# Side chains at the interface of a minibinder and YbeY

The starting design was a helical minibinder of 77 residues, modelled against endoribonuclease YbeY from Eubacteriales. Its first helix lay across the target's strands and reached a neighboring helix, while its second met a partly acidic stretch of loop and helix. All structures and effects on binding described here were computed by a model, and none was measured in a laboratory.

Target sequence: MIKVKVGIDDQHKKFTFTHQTKRLLGKIAKRCCVMENFNHHVMIGLLFVHNEEMKRINKETRGMDKTTDVLSFPMLDIENGKVDLMQEDFMDGKNTVYLGDIVIAPNVVKEQAEVYGHSELRELCFLFSHGMFHLLGYDHMDKESEKQMIGKQENVLSSLEITR

Starting binder: MFFFFRIRIILVKLAKELKGESKKDRRQLKKIGIFIAIAEKHGKDPEEVEEEIKELLKDLDPEVRKEFLKALKEVLS

Computed backbone of the complex, before any changes:
Amino acid sequence: MIKVKVGIDDQHKKFTFTHQTKRLLGKIAKRCCVMENFNHHVMIGLLFVHNEEMKRINKETRGMDKTTDVLSFPMLDIENGKVDLMQEDFMDGKNTVYLGDIVIAPNVVKEQAEVYGHSELRELCFLFSHGMFHLLGYDHMDKESEKQMIGKQENVLSSLEITR
Amino acid sequence: MFFFFRIRIILVKLAKELKGESKKDRRQLKKIGIFIAIAEKHGKDPEEVEEEIKELLKDLDPEVRKEFLKALKEVLS
Repeated sequence: MIKVKVGIDDQHKKFTFTHQTKRLLGKIAKRCCVMENFNHHVMIGLLFVHNEEMKRINKETRGMDKTTDVLSFPMLDIENGKVDLMQEDFMDGKNTVYLGDIVIAPNVVKEQAEVYGHSELRELCFLFSHGMFHLLGYDHMDKESEKQMIGKQENVLSSLEITR
Repeated sequence: MFFFFRIRIILVKLAKELKGESKKDRRQLKKIGIFIAIAEKHGKDPEEVEEEIKELLKDLDPEVRKEFLKALKEVLS
């Protein structure tokens, strides 16, 4: 059974997390890994930042001087669902990998939930699943790959009864 | 957790910039990132791991090491 751990840092205390919300994010991460046949224990970093810090990170890493909703920083070079892992790639020398980091701007989540007409929880889960598939090697450089990725996200969310 | 996040983000960015150029340096940046993730999991402070990070930086090409240290200095300021 794959073990998934999401290390959450809410630096600015913008979200009031319940244990239920934290558990749900872990379930989403696990479902994403299972869907992609990623059969390792994983750790993921999740950081919630203010819009100003997100803008700073976006500028430093992508050269874009603007805020955004989610950024992902994969630690692994996963291509076509495949990655060559060596013993040194495991955090515990056995079967646990650090998959990467996801950064989310809570204020953008709140704004987008209102615009799209669904709950803030639904929007958070959608953005987190988006970050997860990026960590697993997906890229939406064209419309077809974007549709494929969104379809996988919706399948994960519906499997956990996370509806609009 | 935030300090180690910023270091890992720098490592990922640099590794991406080196794609197709230096496999040795890309591997070393990843190794540093994994070490930092382990340190964070164990609740270590940056001071507790500074010497190990410096040792890992020695195996980078000097120009890559210089670019990493420049980026790290900006994060700390």

Every substitution was made in the binder, and each design was compared with the baseline, the best design up to that point.

## The beginning of helix 1

The first substitution was F5->R, replacing a ring that rested against the target's L47 and D101. The design ranked better and became the baseline. The arginine formed hydrogen bonds to the backbone of target G7 and L46 and lay against D9 and G45, while binder R6 gained contact with target I57. Exposed backbone carbonyls accept hydrogen bonds, so the gain probably came from supplying donors, which phenylalanine lacks.

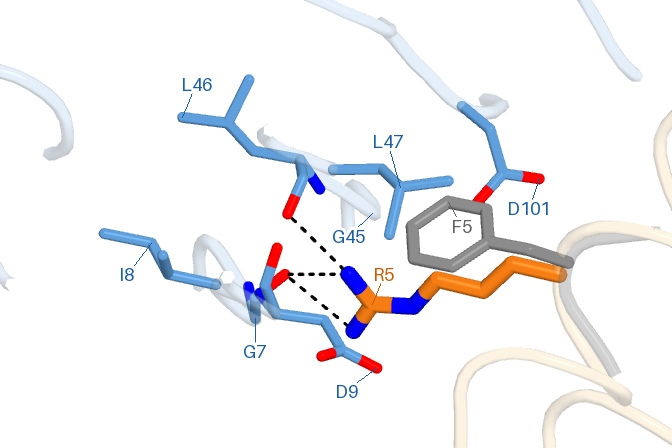
F5->R near target G7, D9, L46 and L47, with the old side chain gray, the new one orange and target residues blue. Each close-up shows one of several predicted models, with close polar atoms joined by dashes; some don't hold up in repeat predictions, and the text doesn't count them.

Next came M1->S with A15->M. In the baseline, binder M1 only grazed target D9, and A15 had no steady partner. The pair was predicted to improve binding and joined R5 in the baseline. Serine still just brushed D9, and the new methionine lightly touched target M75. Such faint contacts do not explain the gain, and neither substitution can be credited alone.

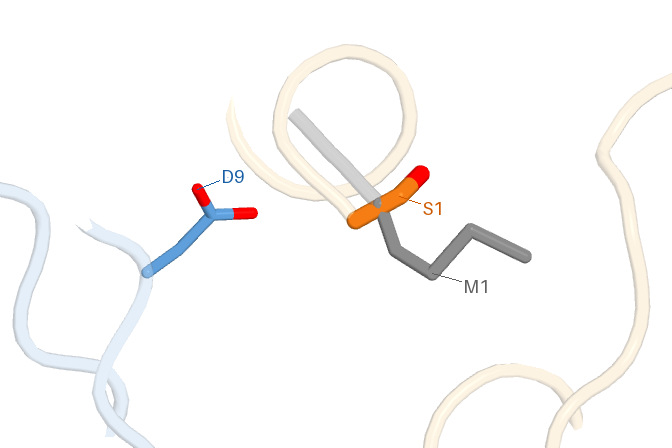
M1->S beside target D9.

## Helix 2 and the acidic patches

I34->Q changed a helix 2 residue that sat against target D89 and M91. This design came out behind in the prediction. Glutamine made a hydrogen bond to the backbone of target Y98 but gave up the isoleucine's contacts. The polar bond apparently did not repay the loss of nonpolar packing beside M91.

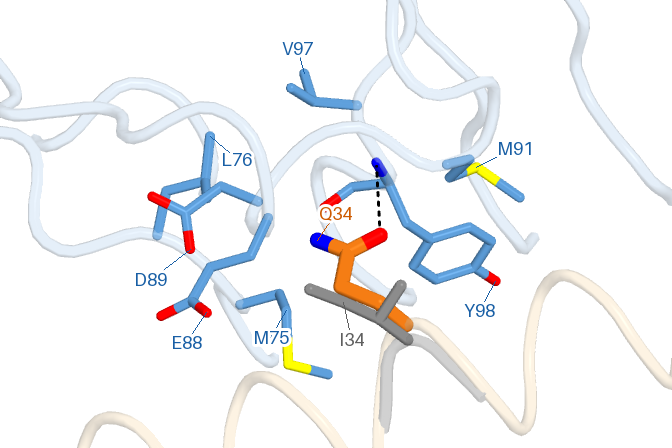
I34->Q among target D89, M91 and Y98.

I34->Q was then combined with R6->Y, which replaced an arginine that touched target I57 and formed salt bridges with E53 and E60. The combination ranked worse. Tyrosine lay against I57 and hydrogen bonded to E53, while glutamine touched D89 and bonded to the Y98 backbone, again missing M91. Binder F2 also lost its backbone bond to target D9. Since I34->Q had ranked worse alone, the tyrosine need not have been responsible.

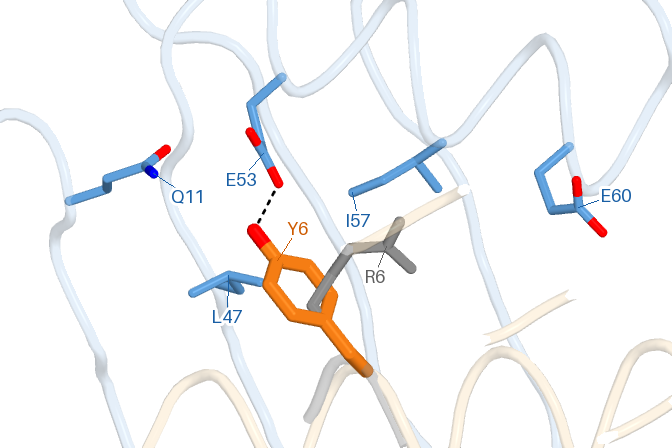
R6->Y near target E53, I57 and E60.

Another design paired K30->E with I38->V. Binder K30 had formed a salt bridge with target D89, and I38 had leaned on M91. Binding was predicted to weaken greatly. Valine still reached M91, although binder I34 no longer did, and the glutamate put a negative charge close to D89. Turning attraction into repulsion is the likeliest cause, but the two substitutions were not separated.

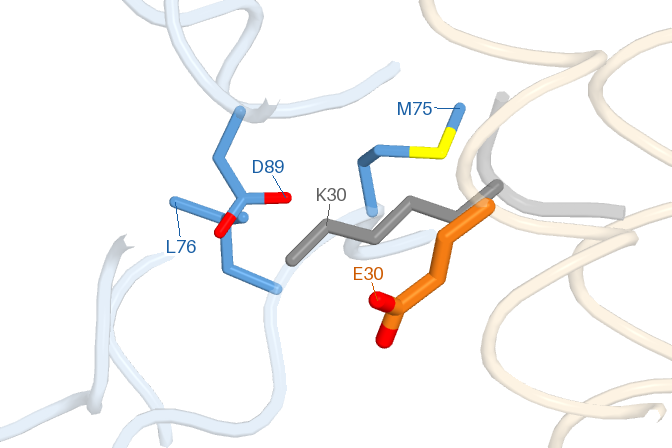
K30->E beside target M75, L76 and D89.

## The face of helix 1

K13->M removed the charge from a side chain lying against target E60 and T61. The design ranked about level with the baseline and was not kept. Methionine touched T61 and F73 instead. Lysine had no steady salt bridge here in the baseline, so another long, flexible chain may have served equally well.

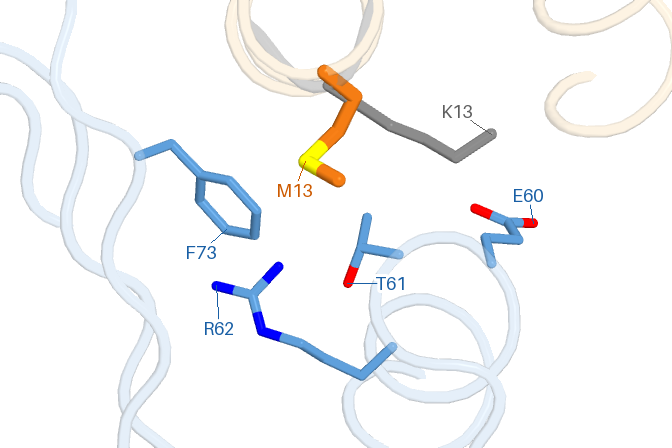
K13->M near target E60, T61 and F73.

K13->M was also tried with R6->Y, again replacing the arginine that bridged to target E53 and E60. The prediction hardly moved, and the baseline stayed. Tyrosine kept contact with I57 and methionine with T61, while binder E74 and V75 came against target E60. The salt bridges of R6 thus seemed dispensable, at least in this combination.

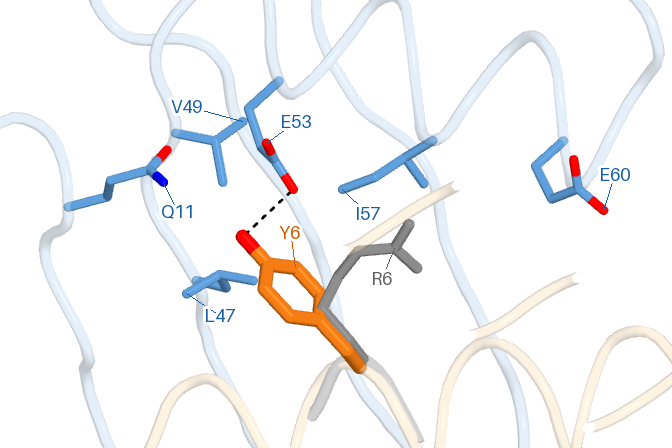
R6->Y with target L47, E53, I57 and E60.

R5->L and K30->Q together replaced the arginine bonded to the target's G7 and L46 backbone and the lysine paired with D89. The design scored below the baseline. Leucine touched target L47 and D101 but could not make the arginine's hydrogen bonds, and glutamine held D89 through a hydrogen bond in place of the salt bridge. Either loss could have contributed.

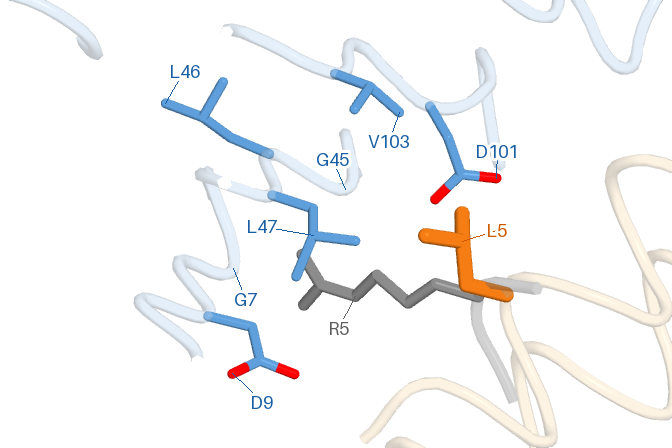
R5->L among target G7, L46, L47 and D101.

F2->N exchanged a ring that nestled against target Q11, L47 and E53, at a position whose backbone bonded to D9. It was predicted to impair binding. Asparagine barely reached D9 and Q11, the backbone bond disappeared, and binder R5 lost contact with L47. The large ring probably helped seat this end of the helix.

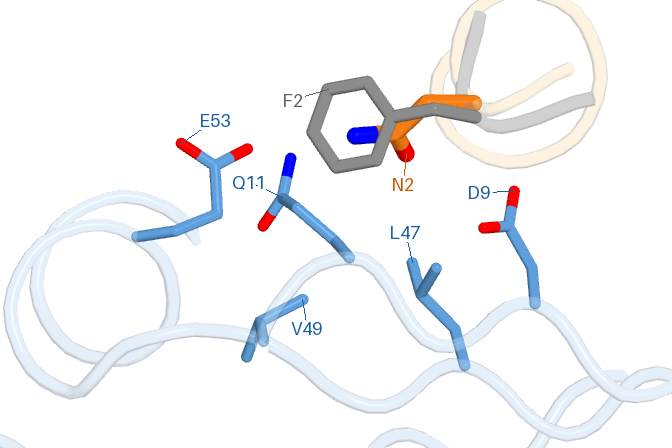
F2->N near target D9, Q11, L47 and E53.

## Across both helices

One design joined F2->N to I34->Q, changing both the ring beside target L47 and the isoleucine beside M91. It ranked far worse. Asparagine made only glancing contacts, glutamine again traded M91 for the Y98 backbone, and binder R6 lost its hold on target I57 and E60. Each substitution had ranked worse alone, and their costs appeared to accumulate.

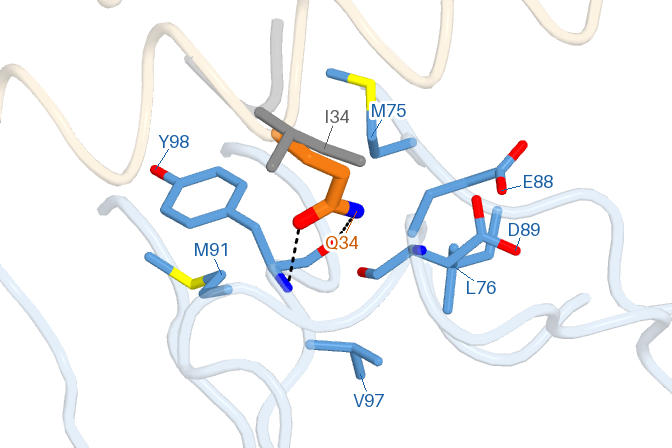
I34->Q with target D89, M91 and Y98.

I34->V shortened the side chain facing target D89 and M91 by one carbon. The design came out roughly even and was not carried forward. Valine kept both contacts, and binder K41 also reached M91. Set beside the glutamine result, this suggests that nonpolar character mattered more than exact size at position 34.

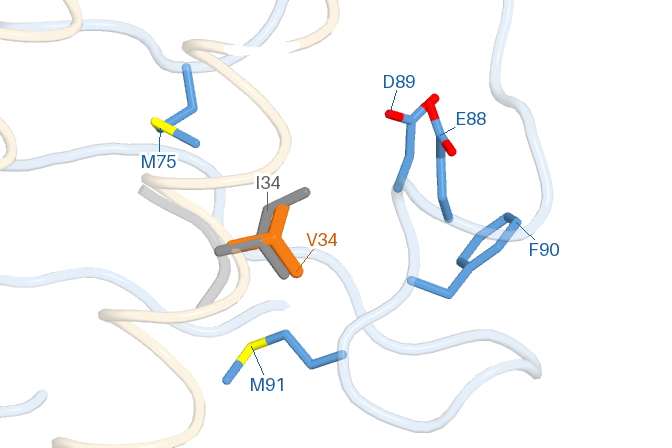
I34->V beside target D89 and M91.

In the next design, I10->V accompanied R26->N. Binder I10 had no steady target contact, whereas R26 formed a salt bridge with target D77. The pair came out behind in the prediction. Neither new residue held a partner, and although binder K19 picked up a bridge to D77, R6 lost I57 and E60. Removing the arginine is a plausible cause, but an indirect effect of the valine cannot be excluded.

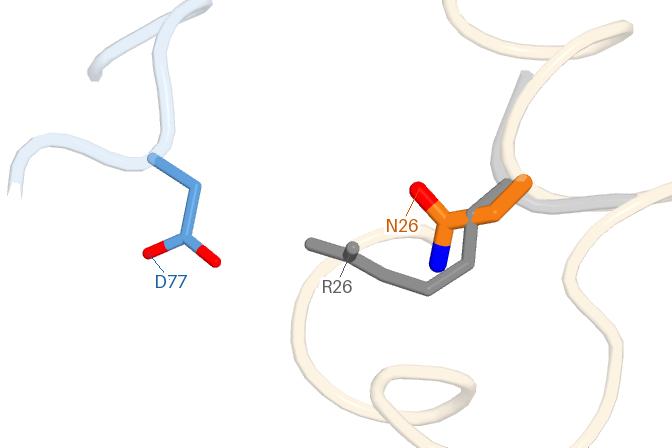
R26->N near target D77.

R5->F restored the original ring, while K30->I put a nonpolar residue in place of the lysine. The old side chains had bonded to the target's G7 and L46 backbone and to D89, respectively. The design ranked worse. Phenylalanine spread across target L47, I57, F73, D101 and V103, and isoleucine only skimmed M75, D77 and D89. Broad packing apparently did not make up for the lost polar bonds, consistent with the earlier comparison at position 5, though K30->I may share the blame.

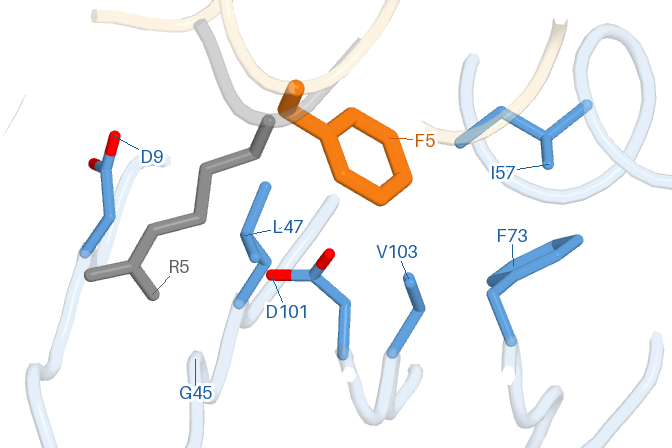
R5->F among target L47, I57, F73, D101 and V103.

I9->F came with A71->R. Binder I9 had rested on target I57 and F73, while A71, in helix 4, had no steady target contact. Predicted binding was essentially unchanged, so neither was adopted. The ring extended to target L47, D101 and V103, and the arginine found no partner. Binder E40 also came near the like charge of target D9. There seemed to be room for a ring, but the added contacts brought no net gain in this pairing.

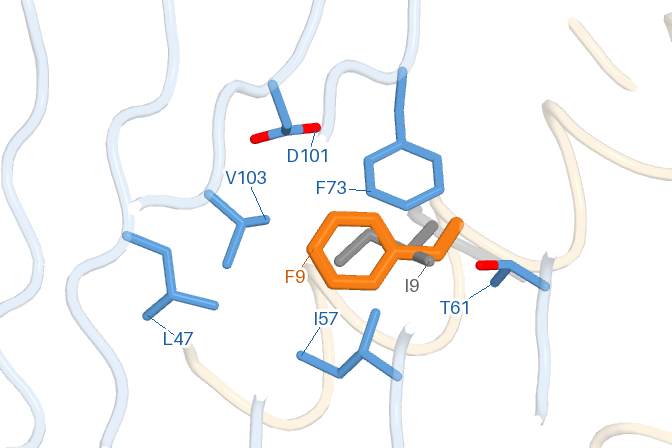
I9->F near target L47, I57, F73 and V103.

## The surfaces around Y98

K31->S altered a helix 2 residue with no steady target contact. The design scored about the same, leaving the baseline in place. Serine likewise found no partner, and binder E40 again approached target D9. Unlike its neighbor K30, this lysine had no salt bridge to lose, which probably explains the tolerance.

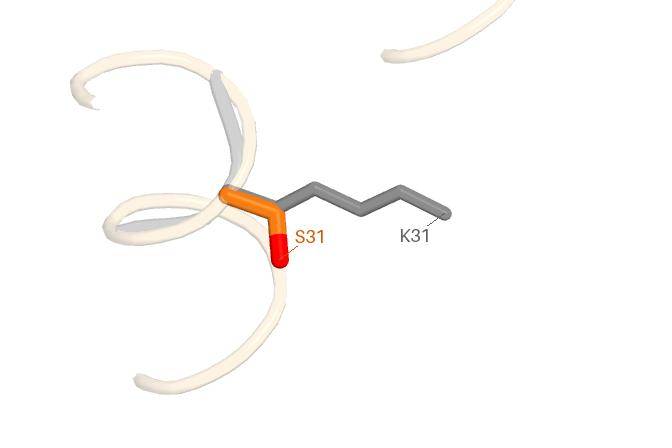
K31->S, with no target residue close enough to be drawn.

A37->F enlarged a small side chain that sat against target Y98. It was predicted to weaken binding. The ring touched target M43 and M91 as well as Y98, but in helix 1, F2 lost its backbone bond to target D9, and R5 left G45 and gained a salt bridge with D101. The added bulk may have shifted the binder enough to disturb its fit elsewhere.

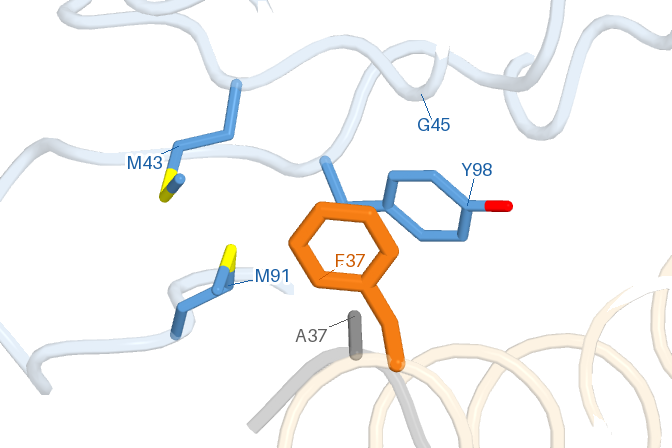
A37->F among target M43, M91 and Y98.

R8->Y replaced an arginine that lay against target Y98, hydrogen bonded to it and formed a salt bridge with D101. The design scored far below the baseline. Tyrosine touched both residues but made neither bond. Binder R5 abandoned the target's G7 and L46 backbone for salt bridges with D9 and D101, and the backbone bond to D9 passed from binder F2 to S1. R8 therefore seemed both to anchor the helix and, by satisfying D101, to leave R5 free for the backbone.

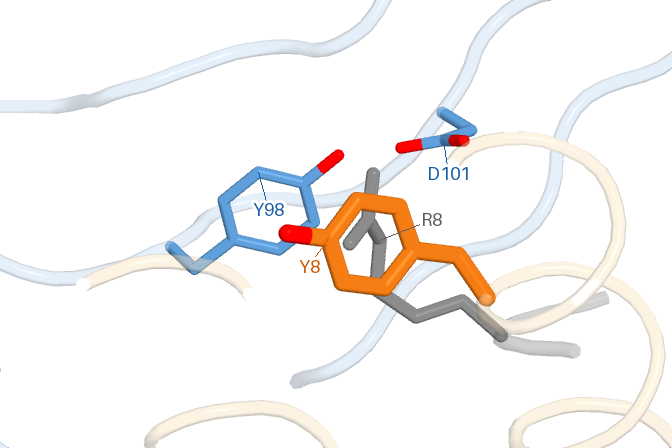
R8->Y beside target Y98 and D101.

## What YbeY wants from a binder

The best design overall carried M1->S, F5->R and A15->M. It ranked far better than the start, and its interface was predicted with confidence.

Final binder: SFFFRRIRIILVKLMKELKGESKKDRRQLKKIGIFIAIAEKHGKDPEEVEEEIKELLKDLDPEVRKEFLKALKEVLS

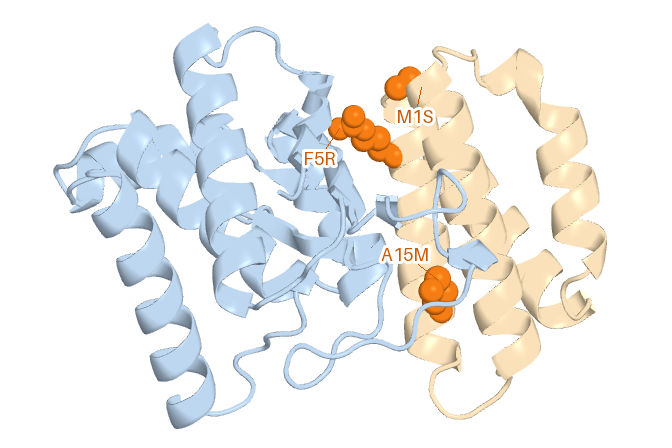
The final complex, with the target pale blue, the binder pale orange and the side chains that differ from the start as orange spheres.

On binder helix 1, the predictions favor a large nonpolar ring at position 2 beside target L47, arginine at 5 for the G7 and L46 backbone, and arginine at 8 for Y98 and D101. Binder I9 and V12 provide nonpolar cover for target F73. Positions 6, 9 and 13 tolerated other sizeable side chains without predicted gain, and the case for S1 and M15 holds only as a pair.

On helix 2, the predictions favor isoleucine or valine at 34 against target M91 and a small residue at 37 against Y98. They also lean toward positive charges at 26 and 30, facing target D77 and D89, although those positions were only changed alongside others. Binder R27 bridged to target E88 and D89 but was never varied.

The changes to avoid, on these predictions, are a negative charge beside target D89, a polar residue in place of the packing at binder position 2 or 34, bulk at 37, and loss of the arginine at 5 or 8. Touching more of the target did not by itself improve predicted binding.